A nanobody against a Sporosarcina cupin protein

Our target is a cupin domain-containing protein from an unclassified Sporosarcina, and the sequence may cover just one domain. The site is a patch of beta strands and neighboring loops, mixing hydrophobic side chains with charged ones, especially lysines.

The target sequence is: MEKKSLLDYQEFDEKRFTKKNIYTKADSVAFVLNFFPGQEMPAHKHPGMNLTALAIQGNGVFTIDDQETTIMKDELIHCNGNLMIAFKNTSSEKTSIYVILNKADE

The starting nanobody is: QVQLVESGGGLVQAGGSLRLSCAASGRTSSLSDMGWFRQAPGKEREFVAAINLSSGNTYYADSVKGRFTISRDNAKNTVYLQMNSLKPEDTAVYYCAAVFVSTTDFHELLFDYWGQGTQVTVSS

The predicted pose of the binder on its target:
């Protein structure tokens, strides 16, 4: 059993967003993404994976295959990793997103 | 977004050498590290080598240390894998991969961009 505090993974950098790894398993990874205002994660895919993202602080906009959706604190998205995903902290506050990626069974 | 294109694969005899290239295009300033993974038939994809684009620090899987050398040309947004003393067990599809944020954990699930792969076949 492992217990971790997400607060320990909320480290921010003035030059670009950060990704702080929590665990890495053969078929699953978890990390926290941290964005100062205006920072962004470019569009990319995670083929063969399922993605779960939870806003634990702040807010921002995900773009998923050209569809924009705002995510606020305590909101969660779950989507197919074959979709293009990007994120931007469009707010004036620090934003942190907890992410789990798992290999899809099918 | 970022696109990665591998080149330089082919057929080579055991003991020979081959040099792979990976050209990155698009928002390449967002990349922190680039590297190589490989997948042999019937096996899981495995880490080969990585380089931090800012510091030049390099990392290698134990199976290739001393034989493979990763290098970079930041002006061309290109990373190279020099493969020497090749063995039949090096036969695989080699994938270029890149990540937004520096990592010393080279698990495939942590990499954000992937190329389509280039075949390397080492004949005995």
């Amino acid at each position: 059993m492992e217990k971790k505090s997400l607060l320990d993974y909320q480290e921010f950098d003035e030059k670009r967003f950060t990704k702080k790894n929590i665990y890495t398993k053969a078929d699953s990874v978890a990390f926290v993404l941290n964005f100062f205002p205006g920072q962004e994660m470019p569009a990319h895919k995670h083929p063969g994976m399922n993605l779960t993202a939870l806003a634990i602080q702040g807010n921002g906009v995900f773009t998923i295959d050209d569809q924009e959706t705002t995510i606020m604190k305590d909101e969660l998205i779950h989507c197919n990793g074959n979709l293009m995903i990007a994120f931007k902290n469009t707010s004036s506050e620090k934003t942190s997103i907890y992410v789990i990626l798992n290999k899809a069974d099918e | 977004q970022v696109q990665l294109v591998e080149s330089g694969g082919g057929l080579v005899q055991a003991g020979g050498s081959l040099r792979l290239s990976c050209a990155a295009s698009g928002r390449t300033s967002s990349l922190s590290d680039m590297g190589w993974f490989r997948q042999a038939p019937g096996k899981e994809r495995e880490f080969v080598a990585a380089i931090n684009l800012s510091s030049g620090n390099t990392y290698y899987a134990d199976s290739v240390k001393g034989r493979f050398t990763i290098s970079r040309d930041n002006a061309k947004n290109t990373v190279y894998l020099q493969m020497n003393s090749l063995k039949p067990e090096d036969t695989a599809v080699y994938y270029c991969a890149a990540v937004f944020v520096s990592t010393t954990d080279f698990h495939e699930l942590l990499f954000d961009y992937w190329g389509q792969g280039t075949q390397v076949t080492v004949s005995s």

Numbering runs sequentially along each chain, with no antibody scheme. The structures and binding effects all come from assessing computer-built interfaces, and nothing is measured. The nanobody initially meets the target mostly through its CDR3 loop, where every substitution below lies. Each step is compared with the best design so far.

1. We begin with Val101Glu. The binder's valine rests against Phe17 and Lys19 of the target. Introducing Val101Glu lowers the predicted affinity. The variant has no dependable docking position, but a charge probably suits the phenyl ring poorly, even with a lysine nearby.

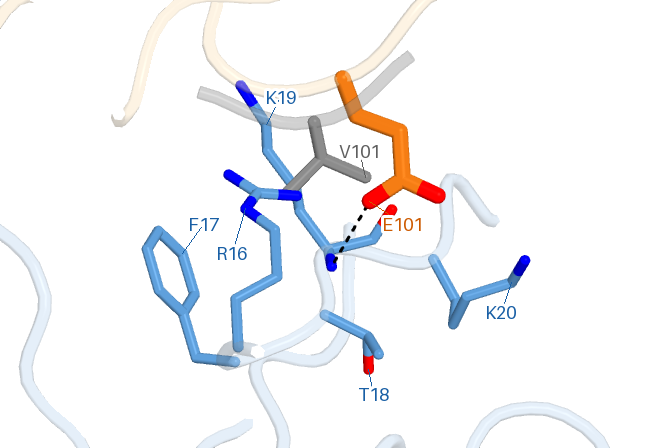
Val101Glu beside target Phe17 and Lys19, with the old side chain gray, the new one orange and target residues blue. In every panel, a dashed line is a polar contact in that particular model; only those that persist from model to model count as bonds in the text.

2. Next is Thr103Asp, where the threonine only grazes the target's Asn21. Predicted affinity for this variant stays about the same. Aspartate makes a hydrogen bond to Asn21, perhaps worth little when water offers both partners the same. We keep threonine.

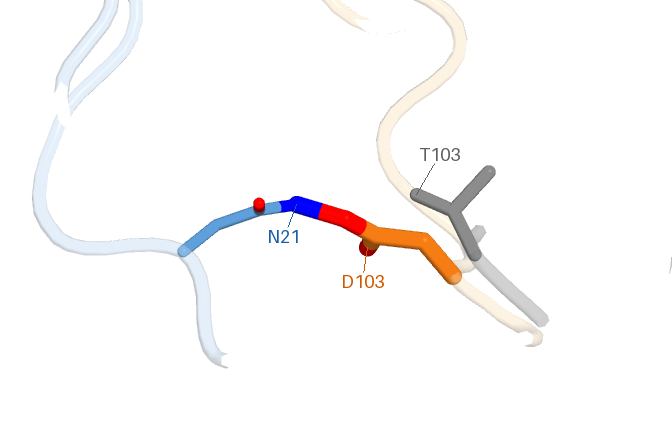
Thr103Asp beside target Asn21.

3. Val99Tyr replaces a valine that just brushes the target's Lys19. The sequence containing it is predicted to bind more loosely. Its placement is uncertain, so we can only suspect that a large ring disturbs the base of the loop.

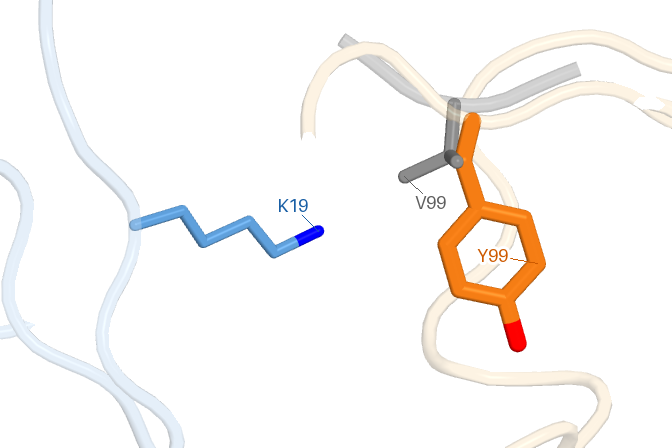
Val99Tyr beside target Lys19.

4. Leu109Ile alters a leucine nestled among the target's Asp27, Ser28, Val29, Met49 and Lys103. It seems unfavorable to predicted binding, and no reliable complex emerges. Isoleucine is equally large but branches next to the backbone, so shape may matter here.

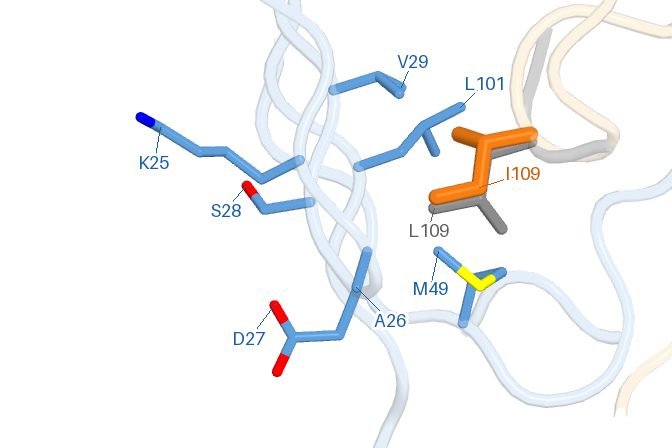
Leu109Ile laid onto the earlier design's pose, near target Asp27, Ser28, Val29 and Met49.

5. With Leu110Ser we move to a leucine that touches the target's Asn21 and Val29 and hydrogen-bonds to Lys19 through its own backbone. Introducing serine lowers the computed affinity. The model cannot place this variant with confidence; a small polar side chain presumably leaves the strand surface uncovered.

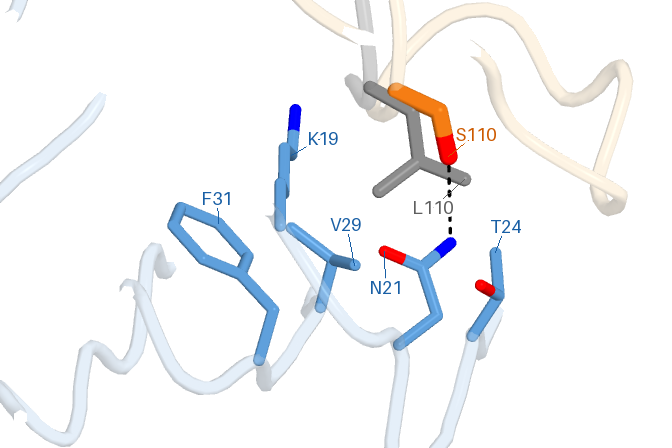
Leu110Ser near target Lys19, Asn21 and Val29.

6. Phe100Ile removes a ring that lies against the target's Phe17, Met41, Pro42 and His44. Predicted affinity stays about level. Isoleucine keeps these contacts except Met41, and its backbone hydrogen-bonds to Arg16. An aromatic ring appears dispensable, though phenylalanine stays for now.

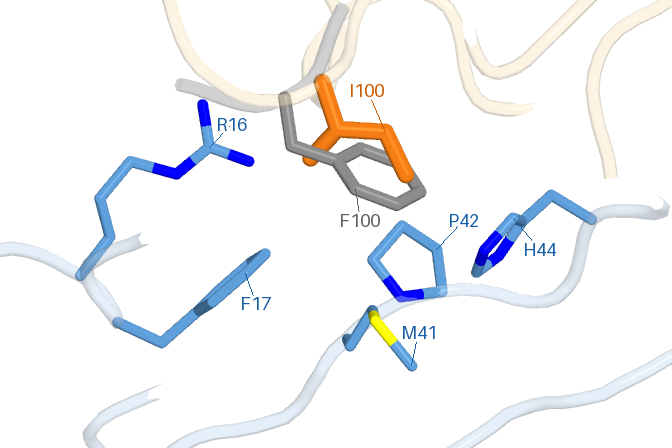
Phe100Ile among target Arg16, Phe17, Met41, Pro42 and His44.

7. His107Asn changes a histidine that touches the target's Thr24 and hydrogen-bonds to the backbone of Lys25 and Ala26. The new sequence is predicted to bind more tightly and becomes the best design so far. Asparagine keeps the Thr24 contact and the Lys25 bond, and the binder's Leu110 now reaches Thr24. Meanwhile the binder's Gln1 leaves target Met84, and its Glu108 loses a salt bridge to target Lys103. The smaller residue may let the loop settle better, but this mixed exchange does not clearly explain the gain.

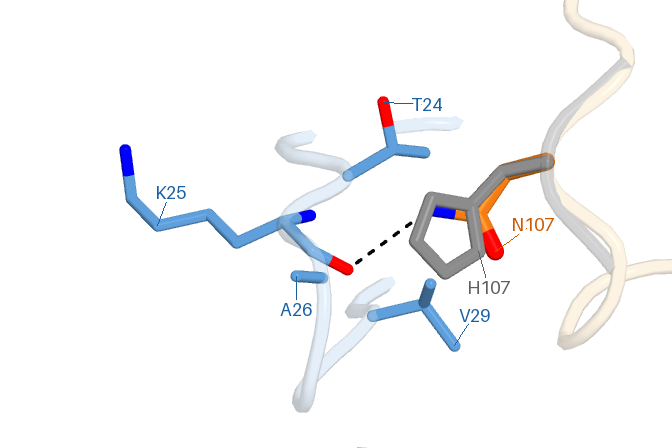
His107Asn beside target Thr24, Lys25 and Ala26.

8. Asn107Ser shortens that asparagine, with its contacts to target Thr24 and Lys25. It seems inconsequential for predicted binding. Serine only skims Thr24 and Val29, and the binder's Leu110 slips off Thr24. Since the Lys25 bond also goes without evident cost, compactness may matter more than that bond. Asparagine stays.

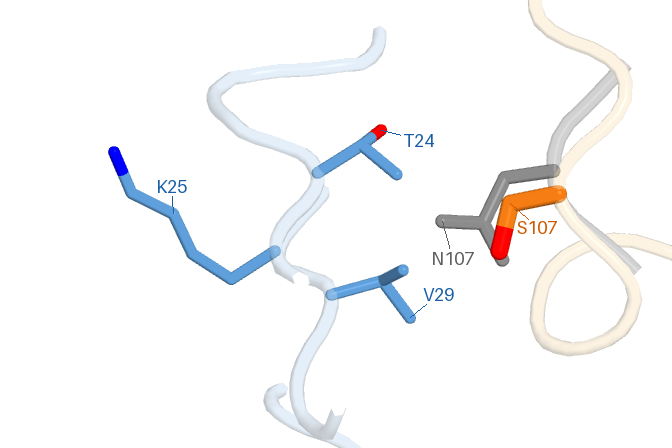
Asn107Ser beside target Thr24, Lys25 and Val29.

9. Leu110Phe takes us back to the leucine, which now covers the target's Asn21, Thr24 and Val29 while keeping its backbone bond to Lys19. Introducing phenylalanine sharply lowers the predicted affinity, and no trustworthy arrangement appears. Hydrophobicity alone seems insufficient; the rigid ring is probably too bulky.

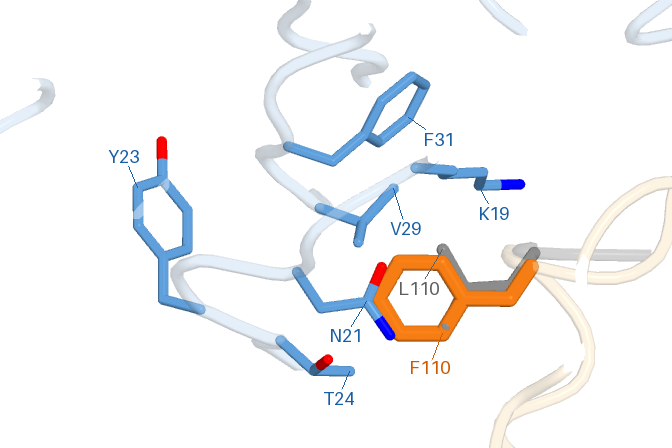
Leu110Phe near target Lys19, Asn21, Thr24 and Val29.

10. Now consider Phe100Leu. In the current design, phenylalanine contacts the target's Phe17, Met41, Pro42 and His44, with a backbone bond to Arg16. Predicted affinity goes up substantially, and we carry this substitution forward. Leucine keeps everything except Met41. Isoleucine had the same partners without a gain, albeit before His107Asn, so the contacts do not explain the difference. Leucine's shape may simply fit better.

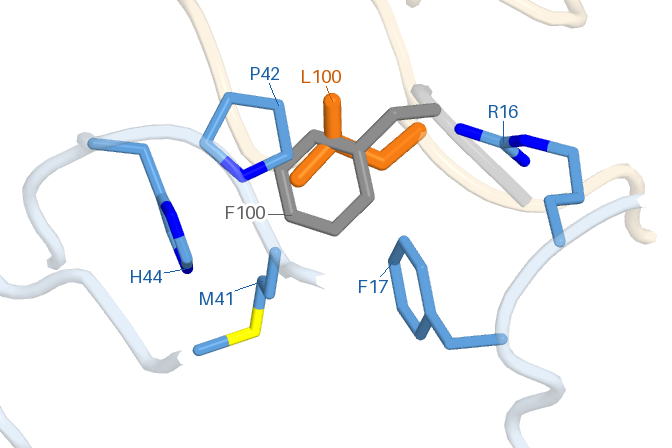
Phe100Leu among target Arg16, Phe17, Met41, Pro42 and His44.

11. Asp112Trp replaces an aspartate that now touches only the target's His44, though it began with a salt bridge to Lys19. The sequence containing tryptophan is predicted to bind far more loosely. With no settled pose to inspect, both added bulk and lost negative charge are plausible causes.

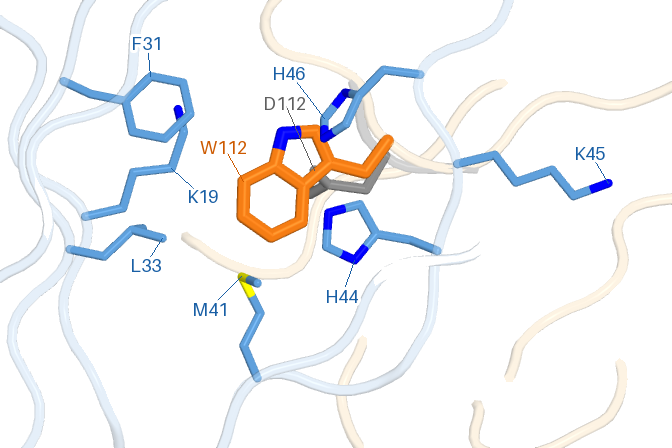
Asp112Trp near target Lys19, Met41 and His44.

12. Thr103Val exchanges a hydroxyl for a methyl on the threonine that grazes target Asn21. It seems unfavorable to predicted binding. Valine finds no lasting partner, and the binder's Leu110 loses its Lys19 bond and Asn21 contact. Since aspartate was tolerated, a polar group here may help hold the loop in position.

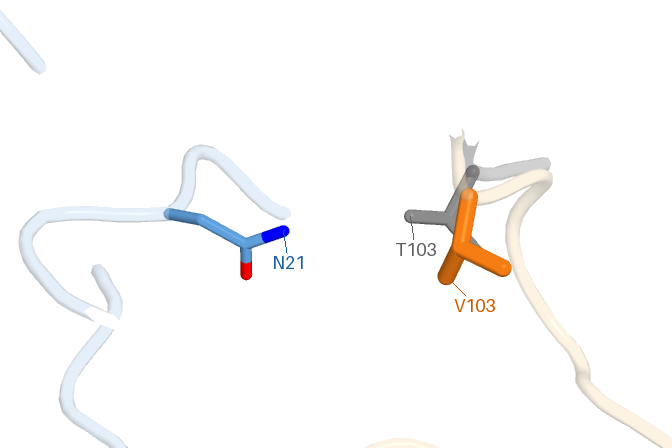
Thr103Val beside target Asn21.

13. Leu110Thr again changes the leucine bonded to target Lys19 and lying across Asn21, Thr24 and Val29. Introducing threonine greatly lowers the modelled affinity. It makes only glancing contact with Lys19, Thr24 and Val29, and the binder's Asn107 loses its bond to Lys25. Like serine, it is probably too short and polar.

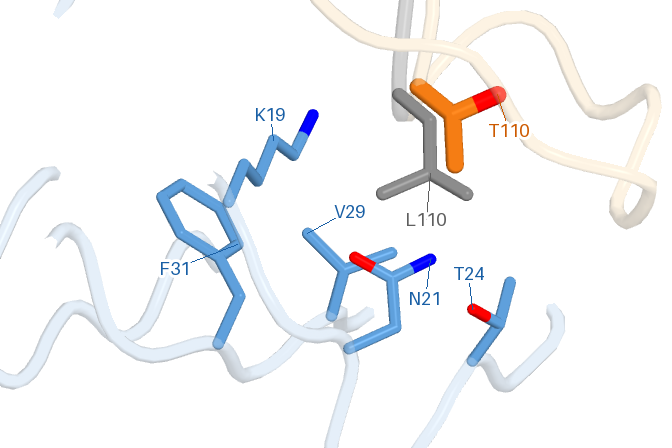
Leu110Thr near target Lys19, Asn21, Thr24 and Val29.

14. Leu109Gly removes the side chain held among target Asp27, Ser28, Val29, Met49 and Lys103. Predicted affinity goes down steeply. Glycine ends up elsewhere, faintly touching Arg16, Phe17 and Lys19, while the binder's Arg27, Leu100 and Leu110 lose contact with Pro42, His44 and Thr24, respectively. That rearrangement suggests the leucine anchors the loop.

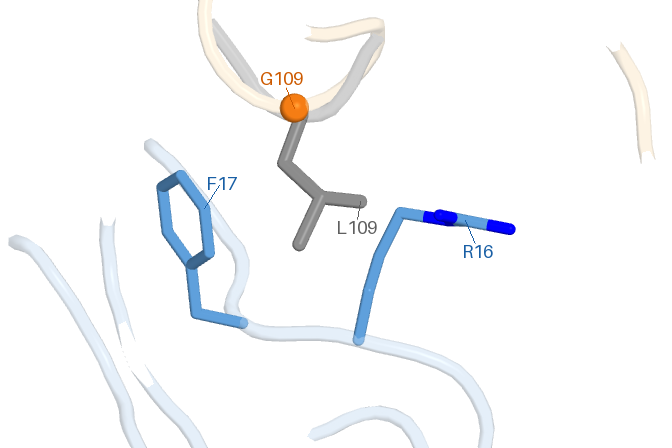
Leu109Gly, with the old binder laid onto the new pose, near target Arg16 and Phe17.

15. Asp112Glu lengthens the aspartate resting against the target's His44. This sequence is predicted to bind more tightly, and it becomes the best design so far. Glutamate forms a salt bridge with Lys19 and touches both Met41 and His44, while the binder's Leu100 trades His44 for Met41. The extra methylene probably brings the charge within easier reach of the lysine.

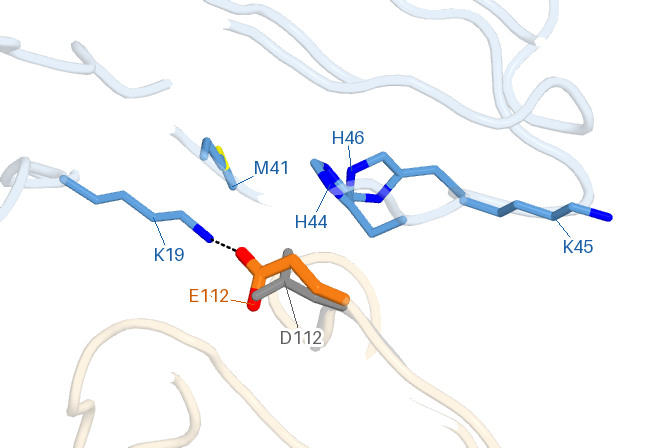
Asp112Glu beside target Lys19, Met41 and His44.

16. Leu109Ile returns in this newer background, where leucine still meets target Asp27, Ser28, Val29, Met49 and Lys103. The substitution seems unfavorable to predicted binding. This time we can see isoleucine keeping all those partners and adding Leu101. The contacts do not account for the loss, though branching near the backbone could strain the loop.

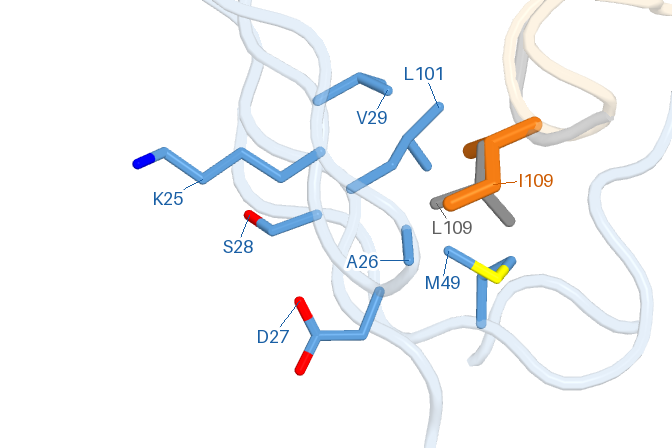
Leu109Ile near target Asp27, Ser28, Val29, Met49 and Leu101.

17. Leu109Val puts a shorter branched residue in place of the same leucine, among the same neighbors. Introducing it lowers the predicted affinity severely. Valine reaches only target Val29 and Met49. The binder also loses Asn107's bond to Lys25, Glu108's salt bridge to Lys103, which had re-formed, and Leu110's contact with Thr24. An underfilled pocket apparently unsettles the adjoining residues.

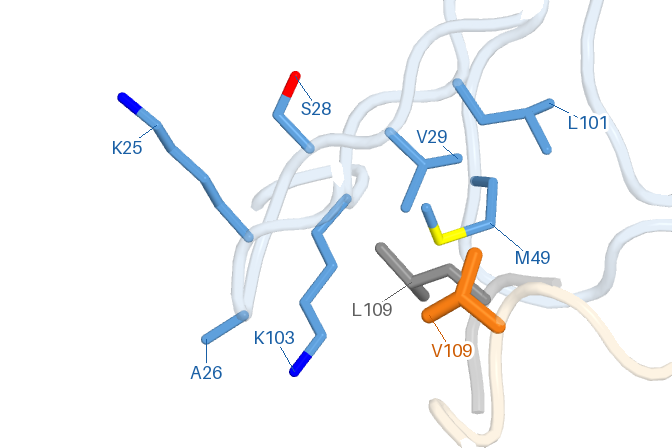
Leu109Val near target Ser28, Val29, Met49 and Lys103.

18. Leu110Gln replaces a leucine that now spans target Asn21, Thr24, Val29 and Phe31, with its backbone bonded to Lys19. Predicted affinity goes far down. Glutamine keeps the backbone bond and adds hydrogen bonds to Lys19 and Thr24, but gives up leucine's packing. The polar bonds apparently cannot repay that loss.

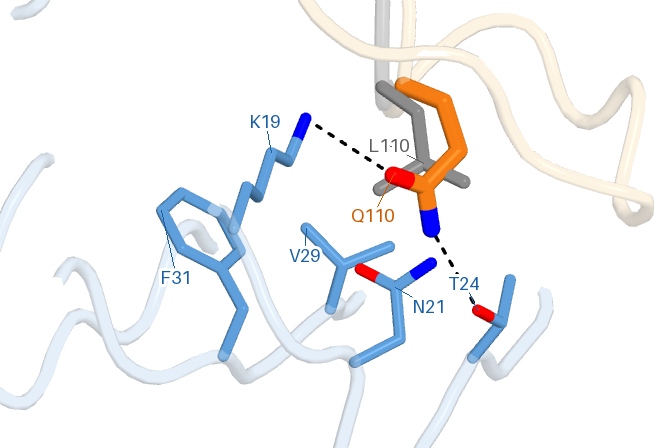
Leu110Gln near target Lys19, Thr24, Val29 and Phe31.

The best design overall is therefore Phe100Leu+His107Asn+Asp112Glu. It is predicted to bind far better than the starting nanobody, with moderate confidence in the modelled interface.

Its sequence is: QVQLVESGGGLVQAGGSLRLSCAASGRTSSLSDMGWFRQAPGKEREFVAAINLSSGNTYYADSVKGRFTISRDNAKNTVYLQMNSLKPEDTAVYYCAAVLVSTTDFNELLFEYWGQGTQVTVSS

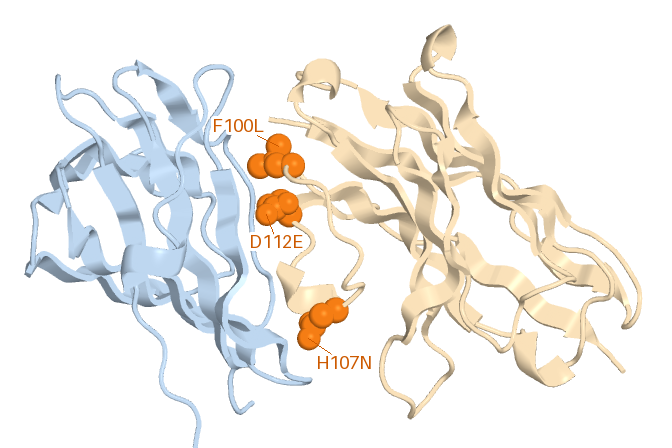
The final complex, with the target pale blue, the binder pale orange and the side chains that differ from the start as orange spheres.

So what does this target want? The predictions favor, above all, leucines at binder positions 109 and 110, the first beside target Val29 and Met49, the second spanning Asn21, Thr24, Val29 and Phe31. Every replacement tried fares worse, even those that add contacts. They also favor leucine at binder position 100 and valine at 101, both against target Phe17, and glutamate at 112, reaching target Lys19. Position 107 appears to suit a compact polar residue such as asparagine, and 103 a polar one.

Around this core, the final model pairs binder Arg27 with target Glu40, and binder Glu44 and Glu108 with target Lys103. Binder Asp105 bonds to Thr24, and Tyr113 to the Ala43 backbone, though none of these supporting positions is varied here. The predictions argue against large rings at binder positions 99, 110 and 112, glutamate at 101, valine at 103, shortening or rebranching Leu109, and trading Leu110's hydrophobic fit for hydrogen bonds.